The starting design is a 126-residue nanobody (VHH) that sits against its target, holo-[acyl-carrier protein] synthase, mainly through CDR2 and CDR3. All structures and outcomes here are computed predictions, and no binding has been measured.

Target sequence, possibly one domain of the protein: MADGLQTVKNWILDRHPERDDIAPDLDLIENRLIDSLSFVEFVFLLEQESGTAIQMETLEVESIRTLGAIEQHFFKAPAEVQA

Starting binder: EVQLVESGGGVVQPGGSLRLSCAASGFTLSDVAMYWYRQAAGIERELIASILLGGFTLYVKSVKGRFTISRDNSENTMYLQMNSLRAEDTGLYYCAKSAEGDTSLAGLLPKYIDYWGQGTLVTVSS

Structure prediction before any mutation:
Amino acid sequence: MADGLQTVKNWILDRHPERDDIAPDLDLIENRLIDSLSFVEFVFLLEQESGTAIQMETLEVESIRTLGAIEQHFFKAPAEVQA
Amino acid sequence: EVQLVESGGGVVQPGGSLRLSCAASGFTLSDVAMYWYRQAAGIERELIASILLGGFTLYVKSVKGRFTISRDNSENTMYLQMNSLRAEDTGLYYCAKSAEGDTSLAGLLPKYIDYWGQGTLVTVSS
């Protein structure tokens, strides 16, 4: 697992003390785990941990719906493509 | 009473541009997350774009780089600038809002929308 993905997951869990864990396929949006008010902070964290520049105007909703999607779009795609 | 009134739809050639407006009343637009959805014939309403609390914007893949959501808080109005229009952009365009006090991203899913506008029709004729 990418250390950056674990940091993103922990960031979410820290804001939701009622949860012990988040499965990779759990819908973060439907389960209200990403806060609209702190969303800029979330995106900044994704940029910082993935090394990927994120254009806020064009951020794709599907890329952040699950931890699995976040991993695929921000943490795995460059490494898998490079291999 | 809450009202959302969309306008600016029309007929346009592929590659053209349109600007949609959503005039809001009965609430302060900047206090809630706002969304644009569209519905083509025979298809469920689909999210296009959102402007979240704090002004952050999100887009779906199909409109990324072509559409821009914005708002004018002094006019209590949200906009959708649509450029490089394609035939598949044809549909009824709705503005929508989250409930007051809902600080989540749930309104990115249509079943969690608090209130829908009436829609404005966009036809991209090829």
């Amino acid at each position: 697992m990418a250390d950056g993905l674990q940091t993103v997951k922990n960031w979410i869990l820290d804001r939701h003390p009622e949860r012990d864990d988040i499965a990779p396929d759990l819908d973060l949006i439907e389960n209200r785990l990403i806060d609209s008010l702190s969303f800029v902070e979330f995106v900044f964290l994704l940029e910082q941990e993935s090394g990927t520049a994120i254009q806020m105007e064009t951020l794709e909703v599907e890329s952040i719906r699950t931890l699995g999607a976040i991993e695929q779009h921000f943490f795995k795609a460059p490494a898998e493509v490079q291999a | 009473e809450v009202q959302l009134v969309e306008s600016g739809g029309g007929v346009v050639q592929p590659g053209g541009s349109l600007r949609l407006s959503c005039a809001a009343s009965g609430f302060t637009l900047s206090d809630v997350a706002m969304y644009w959805y569209r519905q083509a014939a025979g298809i469920e309403r689909e999210l296009i774009a959102s402007i979240l609390l704090g002004g952050f914007t999100l887009y779906v893949k199909s409109v990324k780089g072509r559409f821009t959501i914005s708002r004018d808080n002094s006019e209590n109005t949200m906009y959708l600038q649509m450029n490089s229009l394609r035939a598949e952009d044809t549909g009824l365009y709705y503005c929508a809002k989250s409930a007051e006090g809902d600080t989540s991203l749930a309104g990115l899913l249509p079943k969690y929308i608090d209130y829908w506008g009436q829609g404005t029709l966009v036809t991209v004729s090829s």

Numbering runs sequentially along each chain and follows no antibody scheme. In CDR3, binder Thr103 and Leu105 form backbone hydrogen bonds with a target loop at Ser36 and Ile34, while binder Asp102, Ser104 and Ala106 gather around target Arg32. CDR2 lays hydrophobic side chains against target Leu37, Phe39, Val40 and Met56. Each trial is compared with the parent sequence, meaning the best design at that point.

The first trial changes binder Leu109 to Trp. The leucine, in CDR3, rests against target Ile29, Glu30 and Arg65. The predicted consequence is that binding worsens, and the parent sequence stays. The variant cannot be placed on the target with confidence, so its contacts are unknown, but a rigid indole may be too bulky for the space the leucine fills.

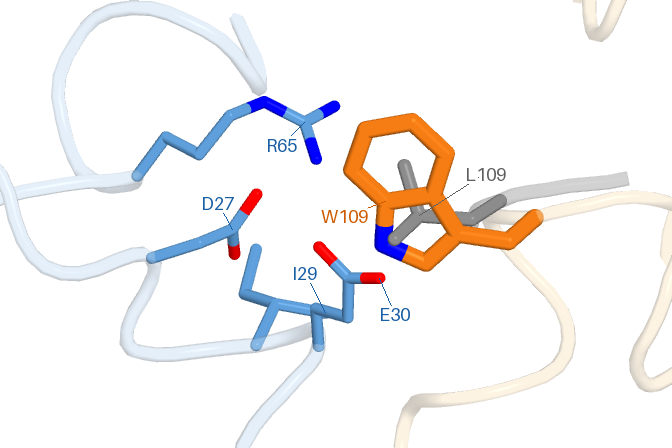
Leu109 to Trp, with the old side chain in gray, the new one in orange, and target Asp27, Ile29, Glu30 and Arg65 in blue. Here and below, any dashes link polar atoms that lie close in one sampled model; some don't hold up in repeat predictions, and the text doesn't count them.

The second trial changes binder Leu105 to Asn. Besides its backbone bond, the leucine lies against target Ile34, Ser36 and Phe39. Given this substitution, predicted binding drops, and leucine is retained. No reliable pose emerges. Asparagine is close to leucine in size, so the likely problem is a polar amide facing the nonpolar side chains of target Ile34 and Phe39.

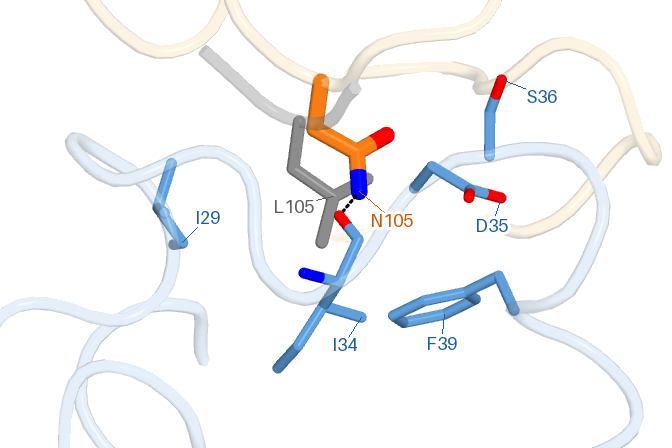
Leu105 to Asn, with target Ile29, Ile34, Asp35, Ser36 and Phe39.

The third trial changes binder Ala106, which touches target Arg32, to Leu. The model suggests that affinity stays about where it was, so the parent sequence is unchanged. The leucine reaches target Glu30 as well as Arg32, but binder Asp102 and Ser104 lose hold of that arginine, and binder Leu105 loses its backbone bond. The added packing may simply be offset by these losses.

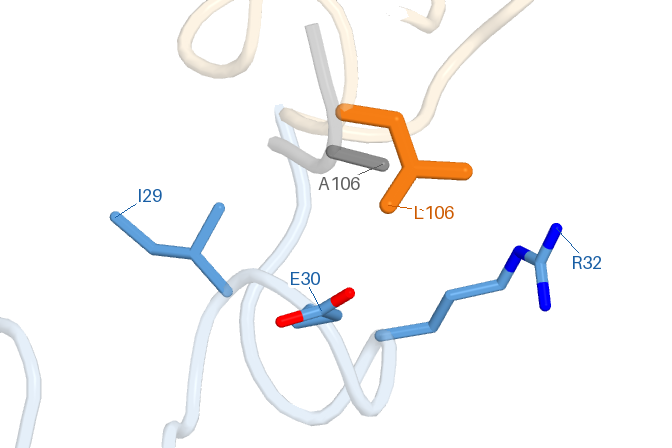
Ala106 to Leu, beside target Ile29, Glu30 and Arg32.

The fourth trial changes binder Ala33 to Asn in CDR1, where the alanine has no consistent contact with the target. According to the structural model, this increases binding, and Asn33 enters the parent sequence. The asparagine forms a hydrogen bond to target Ser36, and binder Thr103 gains one to target Asp35. A longer, polar side chain probably helps by reaching a partner that a methyl group cannot use.

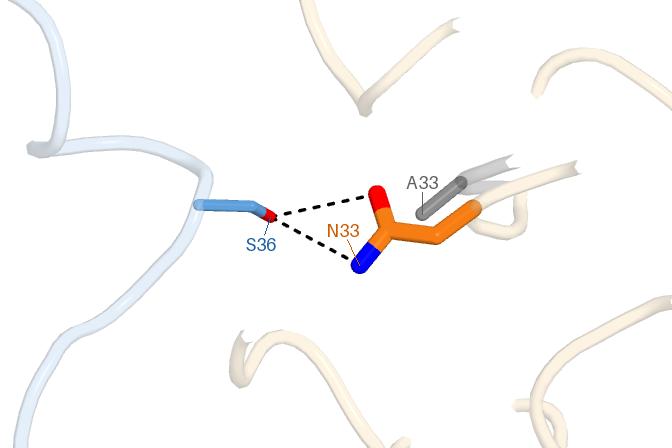
Ala33 to Asn, with target Ser36.

The fifth trial changes binder Ser104, which lies against target Arg32, to Glu. The computed effect is that binding worsens greatly, and the substitution is discarded. There is no dependable pose to explain it. Although a glutamate could in principle pair with the arginine, this position lies between binder residues that bond to the target backbone and may have room only for a small side chain.

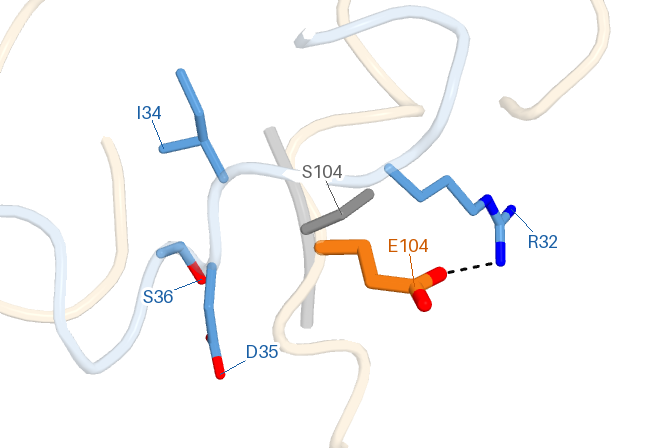
Ser104 to Glu, with target Arg32, Ile34, Asp35 and Ser36.

The sixth trial combines binder Leu53 to Phe, Tyr59 to Val and Ala106 to Glu. In the parent sequence these positions respectively touch target Leu37, share a backbone hydrogen bond with target Glu57, and touch target Arg32. With all three substitutions, modelled binding drops, and none is kept. Binder Phe53 adds contact with target Ser36, binder Val59 bonds instead to the backbone of target Leu59 and Val61, and binder Glu106 takes over the salt bridge to target Arg32 from binder Asp102. CDR3 also loses hydrogen bonds to target Ile34 and Asp35. These rearrangements may outweigh the gains, but no single substitution can be blamed.

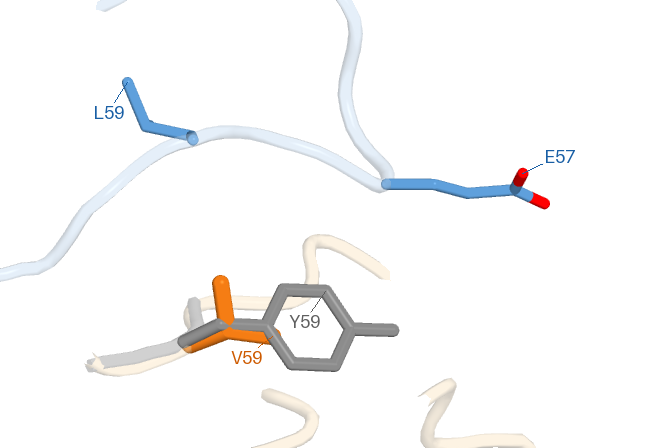
Tyr59 to Val, with the old binder laid onto the new pose near target Glu57 and Leu59.

The seventh trial changes binder Leu108, which rests on target Val61, to Val. The model suggests that this leaves affinity roughly as before, and the parent sequence keeps its leucine. The valine touches target Ile29 and Val61, while binder Leu109 gives up target Ile29 and binder Leu105 loses its backbone bond. Either aliphatic side chain seems able to cover this hydrophobic spot.

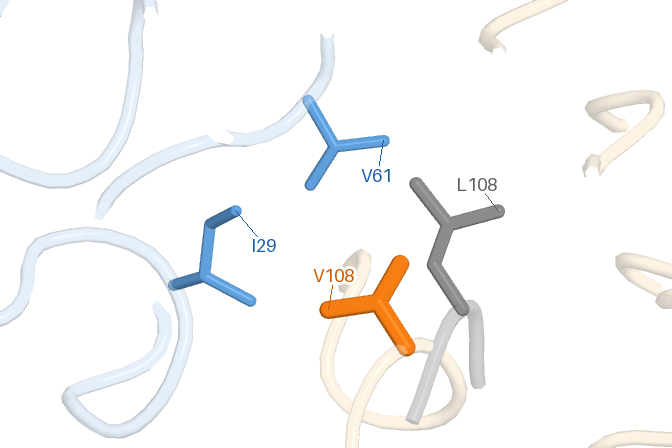
Leu108 to Val, next to target Ile29 and Val61.

The eighth trial combines binder Asp102 to Pro, Leu108 to Phe and Leu109 to Phe. The aspartate forms a salt bridge with target Arg32, and the leucines together cover target Ile29, Glu30, Val61 and Arg65. According to the model, the combination decreases binding, so it is set aside. The rings cover the same target residues, but the proline only grazes target Ser36, and binder Glu100 pairs with the arginine instead. Binder Thr103 loses its bond to target Asp35. Either proline's rigidity or the added bulk could be disturbing CDR3.

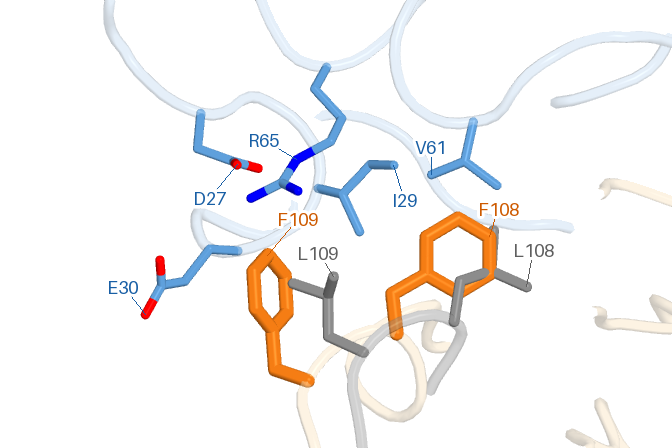
Leu109 to Phe and Leu108 to Phe, with target Asp27, Ile29, Glu30, Val61 and Arg65.

The ninth trial changes binder Phe56 to Leu in CDR2, where the ring sits on target Phe39, Val40 and Met56. The predicted result is that binding improves, and Leu56 is carried forward. The leucine keeps target Phe39 and Met56 and gains no partner, so the contacts alone do not explain the result. A smaller, more flexible hydrophobic side chain may settle more easily on this patch.

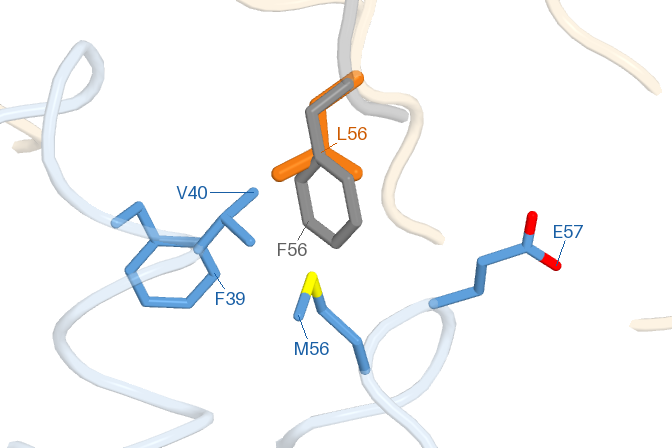
Phe56 to Leu, with target Phe39, Val40, Met56 and Glu57.

The tenth trial combines binder Thr103 to Asp, Ser104 to Leu and Leu109 to Ser. The threonine bonds to target Asp35 and Ser36 and touches target Leu37, the serine meets target Arg32, and the leucine covers target Ile29, Glu30 and Arg65. Given these substitutions, predicted binding drops steeply, and the parent sequence stands. The pose is too uncertain to read. An acid beside target Asp35, crowding at binder position 104 and lost hydrophobic surface at 109 are all plausible causes that this trial cannot separate.

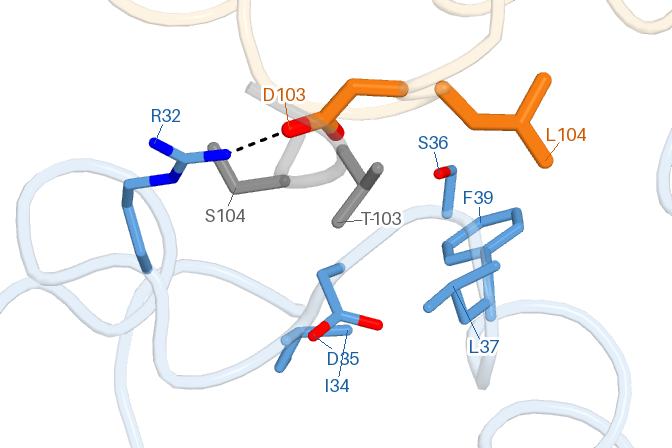
Thr103 to Asp and Ser104 to Leu, with target Arg32, Ile34, Asp35, Ser36, Leu37 and Phe39.

The eleventh trial combines binder Gly54 to Pro, Thr57 to Tyr and Lys111 to Asn. In the parent sequence the threonine just brushes target Glu57, and the other two have no stable contact. The model suggests that affinity ends up higher than before, and all three join the parent sequence. The proline lies against target Leu37, while the tyrosine and asparagine engage the target no more than their predecessors. Binder Leu53 leaves target Leu37 and bonds through its backbone to target Ser36, as binder Asn33 loses its own bond to that serine. Binder Leu56 shifts from target Met56 to Val40. Proline may stiffen CDR2 in a useful shape, though its contribution is not isolated here.

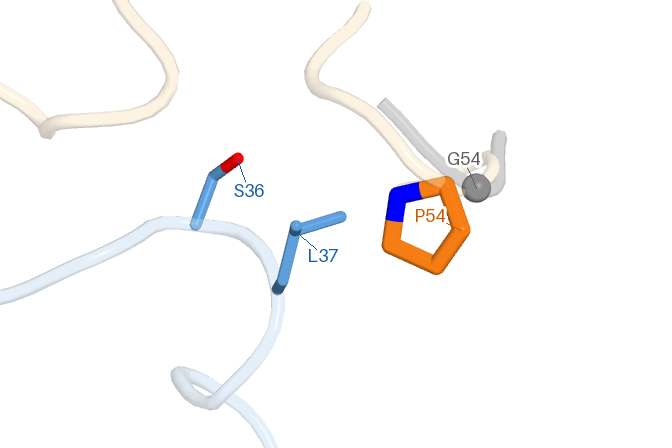
Gly54 to Pro, beside target Ser36 and Leu37.

The twelfth trial combines binder Leu53 to Ile, Leu56 to Phe and Ala106 to Gly. The old residues respectively bond to target Ser36, cover target Phe39 and Val40, and touch target Arg32. In the structural model, the set decreases binding by a wide margin, and it is not kept. The isoleucine retains the backbone bond, the phenylalanine trades target Val40 for Met56, and the glycine leaves the arginine and only skims target Ile29. Restoring phenylalanine reverses an earlier gain and probably contributes, but branching near the backbone at 53 or a looser CDR3 could matter too.

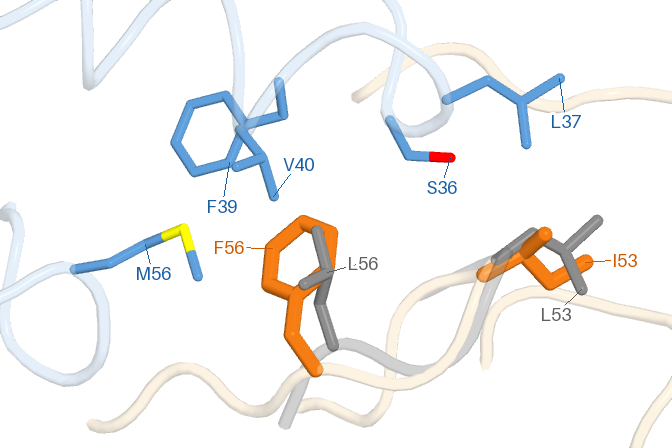
Leu56 to Phe and Leu53 to Ile, with target Ser36, Leu37, Phe39, Val40 and Met56.

The thirteenth trial changes binder Leu53, whose backbone bonds to target Ser36, to Pro. The modelled consequence is much weaker binding, and leucine stays. The hydrogen bond disappears, leaving only faint contact with target Ser36 and Leu37. Binder Pro54 also comes off target Leu37, and binder Leu56 off target Val40. Proline lacks a backbone NH and restricts the chain's angles, either of which could account for the lost bond.

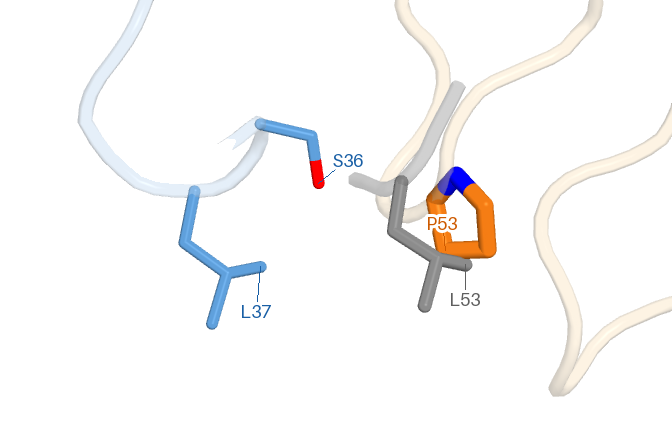
Leu53 to Pro, with target Ser36 and Leu37.

The fourteenth trial changes binder Leu109, now resting on target Ile29 and Arg65, to Tyr. With this substitution, computed binding falls sharply, and the parent sequence is unchanged. The tyrosine keeps both partners and adds target Val61, but binder Asp102 and Ser104 lose their contacts with target Arg32. Accommodating the ring appears to cost interactions elsewhere in CDR3.

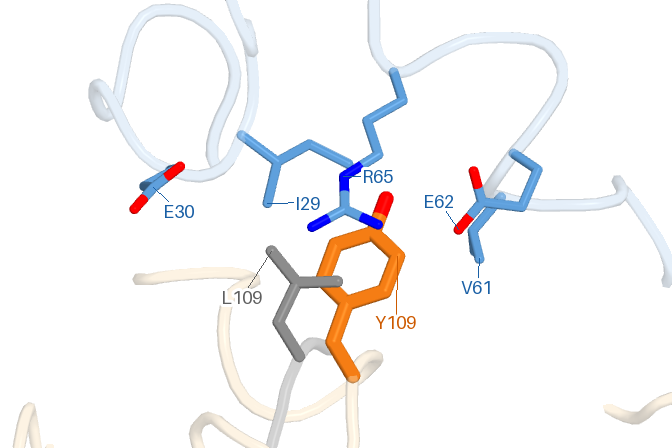
Leu109 to Tyr, among target Ile29, Glu30, Val61, Glu62 and Arg65.

The fifteenth trial changes binder Pro54, which lies against target Leu37, to Val. The model suggests that affinity is lower than before, so proline is retained. Valine still touches target Leu37, but binder Leu53 loses its backbone bond to target Ser36, binder Asn33 regains its bond there, and binder Leu56 moves from target Val40 back to Met56. This resembles the arrangement with glycine, which suggests that proline's value lies in shaping the backbone.

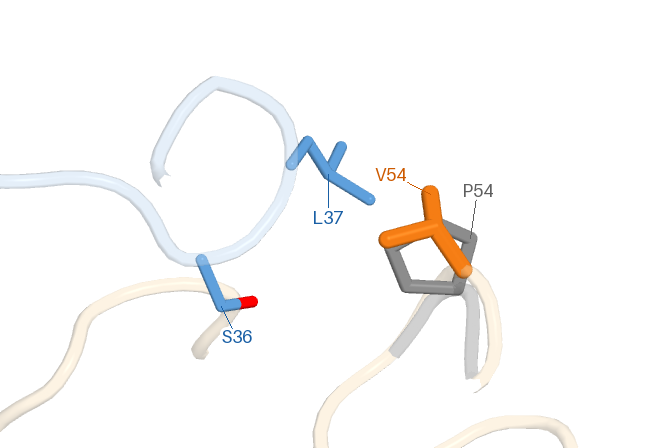
Pro54 to Val, near target Ser36 and Leu37.

The sixteenth trial changes binder Thr103 to Ser. The threonine bonds to target Asp35 and Ser36 and leans on target Leu37. According to the model, the substitution decreases binding, and it is not adopted. Serine preserves those interactions, but binder Ser104 loses target Arg32, and binder Leu105 loses both target Phe39 and its backbone bond to target Ile34. Threonine's methyl group probably helps hold the neighboring residues in position.

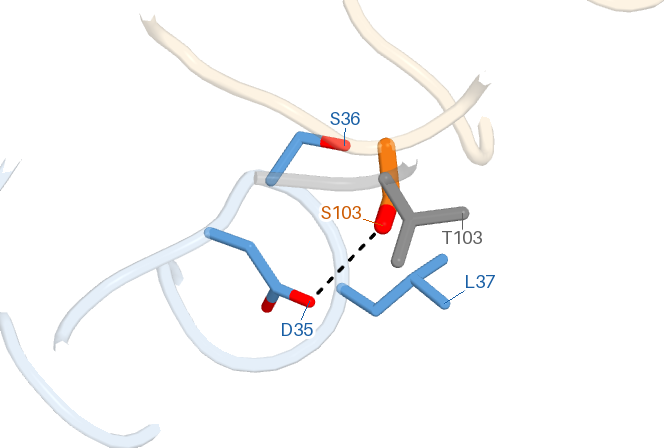
Thr103 to Ser, with target Asp35, Ser36 and Leu37.

The seventeenth trial changes binder Leu109, in contact with target Ile29 and Arg65, to Phe on its own. The prediction is that binding worsens greatly, and the parent sequence stays. The ring additionally reaches target Val61 and Glu62, yet binder Leu105 loses target Ile29 and its bond to target Ile34, and binder Ala106 loses target Arg32. As with tyrosine, an aromatic side chain seems to gain local contact by displacing the rest of the loop.

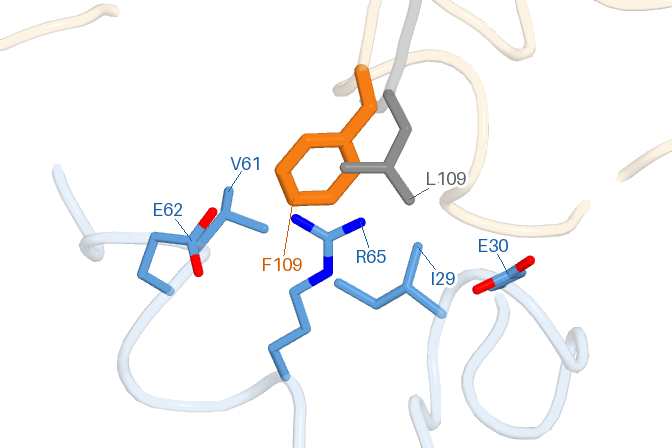
Leu109 to Phe, among target Ile29, Glu30, Val61, Glu62 and Arg65.

The eighteenth trial changes binder Leu53, with its backbone bond to target Ser36, to His. Given this substitution, expected binding drops far below that of the parent sequence, which is kept. The bond survives, but binder Pro54 loses target Leu37 and binder Leu56 loses target Val40. Proline at 53 brings the same losses, so the leucine side chain may help position the rest of CDR2.

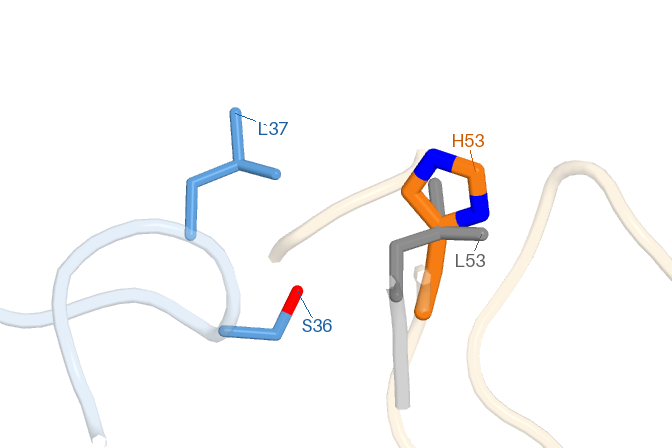
Leu53 to His, with target Ser36 and Leu37.

The best design overall comes from the eleventh trial. It carries Ala33 to Asn, Gly54 to Pro, Phe56 to Leu, Thr57 to Tyr and Lys111 to Asn. It is predicted to bind far better than the starting design, and its interface is modelled with confidence.

Final binder: EVQLVESGGGVVQPGGSLRLSCAASGFTLSDVNMYWYRQAAGIERELIASILLPGLYLYVKSVKGRFTISRDNSENTMYLQMNSLRAEDTGLYYCAKSAEGDTSLAGLLPNYIDYWGQGTLVTVSS

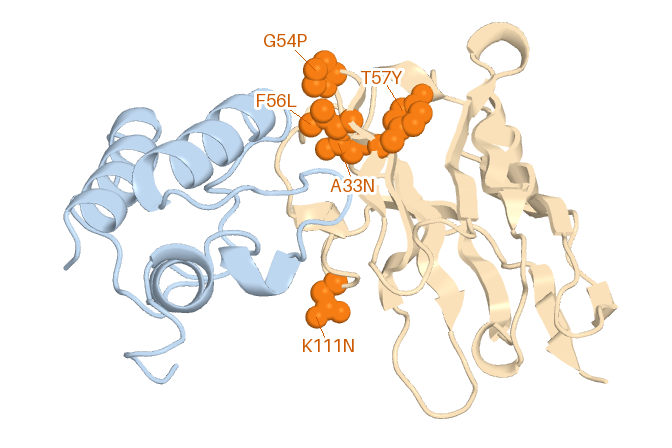
The whole final complex, with the target in pale blue, the binder in pale orange and the side chains that differ from the start as orange spheres.

Against this target, the predictions favor a CDR3 that follows the target loop from Arg32 to Leu37 closely. On the binder, that means an acidic Asp102 for target Arg32, a small Ser104, Thr103 in preference to serine for bonding to target Asp35 and Ser36, and a hydrophobic Leu105 against target Ile34 and Phe39. Binder position 106 accepts alanine or leucine, and 108 accepts leucine or valine. Position 109 does best with leucine against target Ile29 and Arg65.

In CDR2, the predictions favor binder Leu53 with its backbone bonded to target Ser36, a rigid Pro54 against target Leu37, and leucine over phenylalanine at 56 on target Phe39 and Val40. Binder Leu58, Tyr59, Lys61 and Lys64 extend the interface along the target stretch from Met56 to Glu60. Binder Asn33 helps when introduced, although its hydrogen bond is absent from the final complex, and binder Tyr57 and Asn111 have no separately shown benefit. The substitutions to avoid in the binder are aromatic rings at 109, glutamate at 104, asparagine at 105, and proline or histidine at 53. More generally, a side chain that touches more of the target is not predicted to help when its neighbors lose their hold in exchange.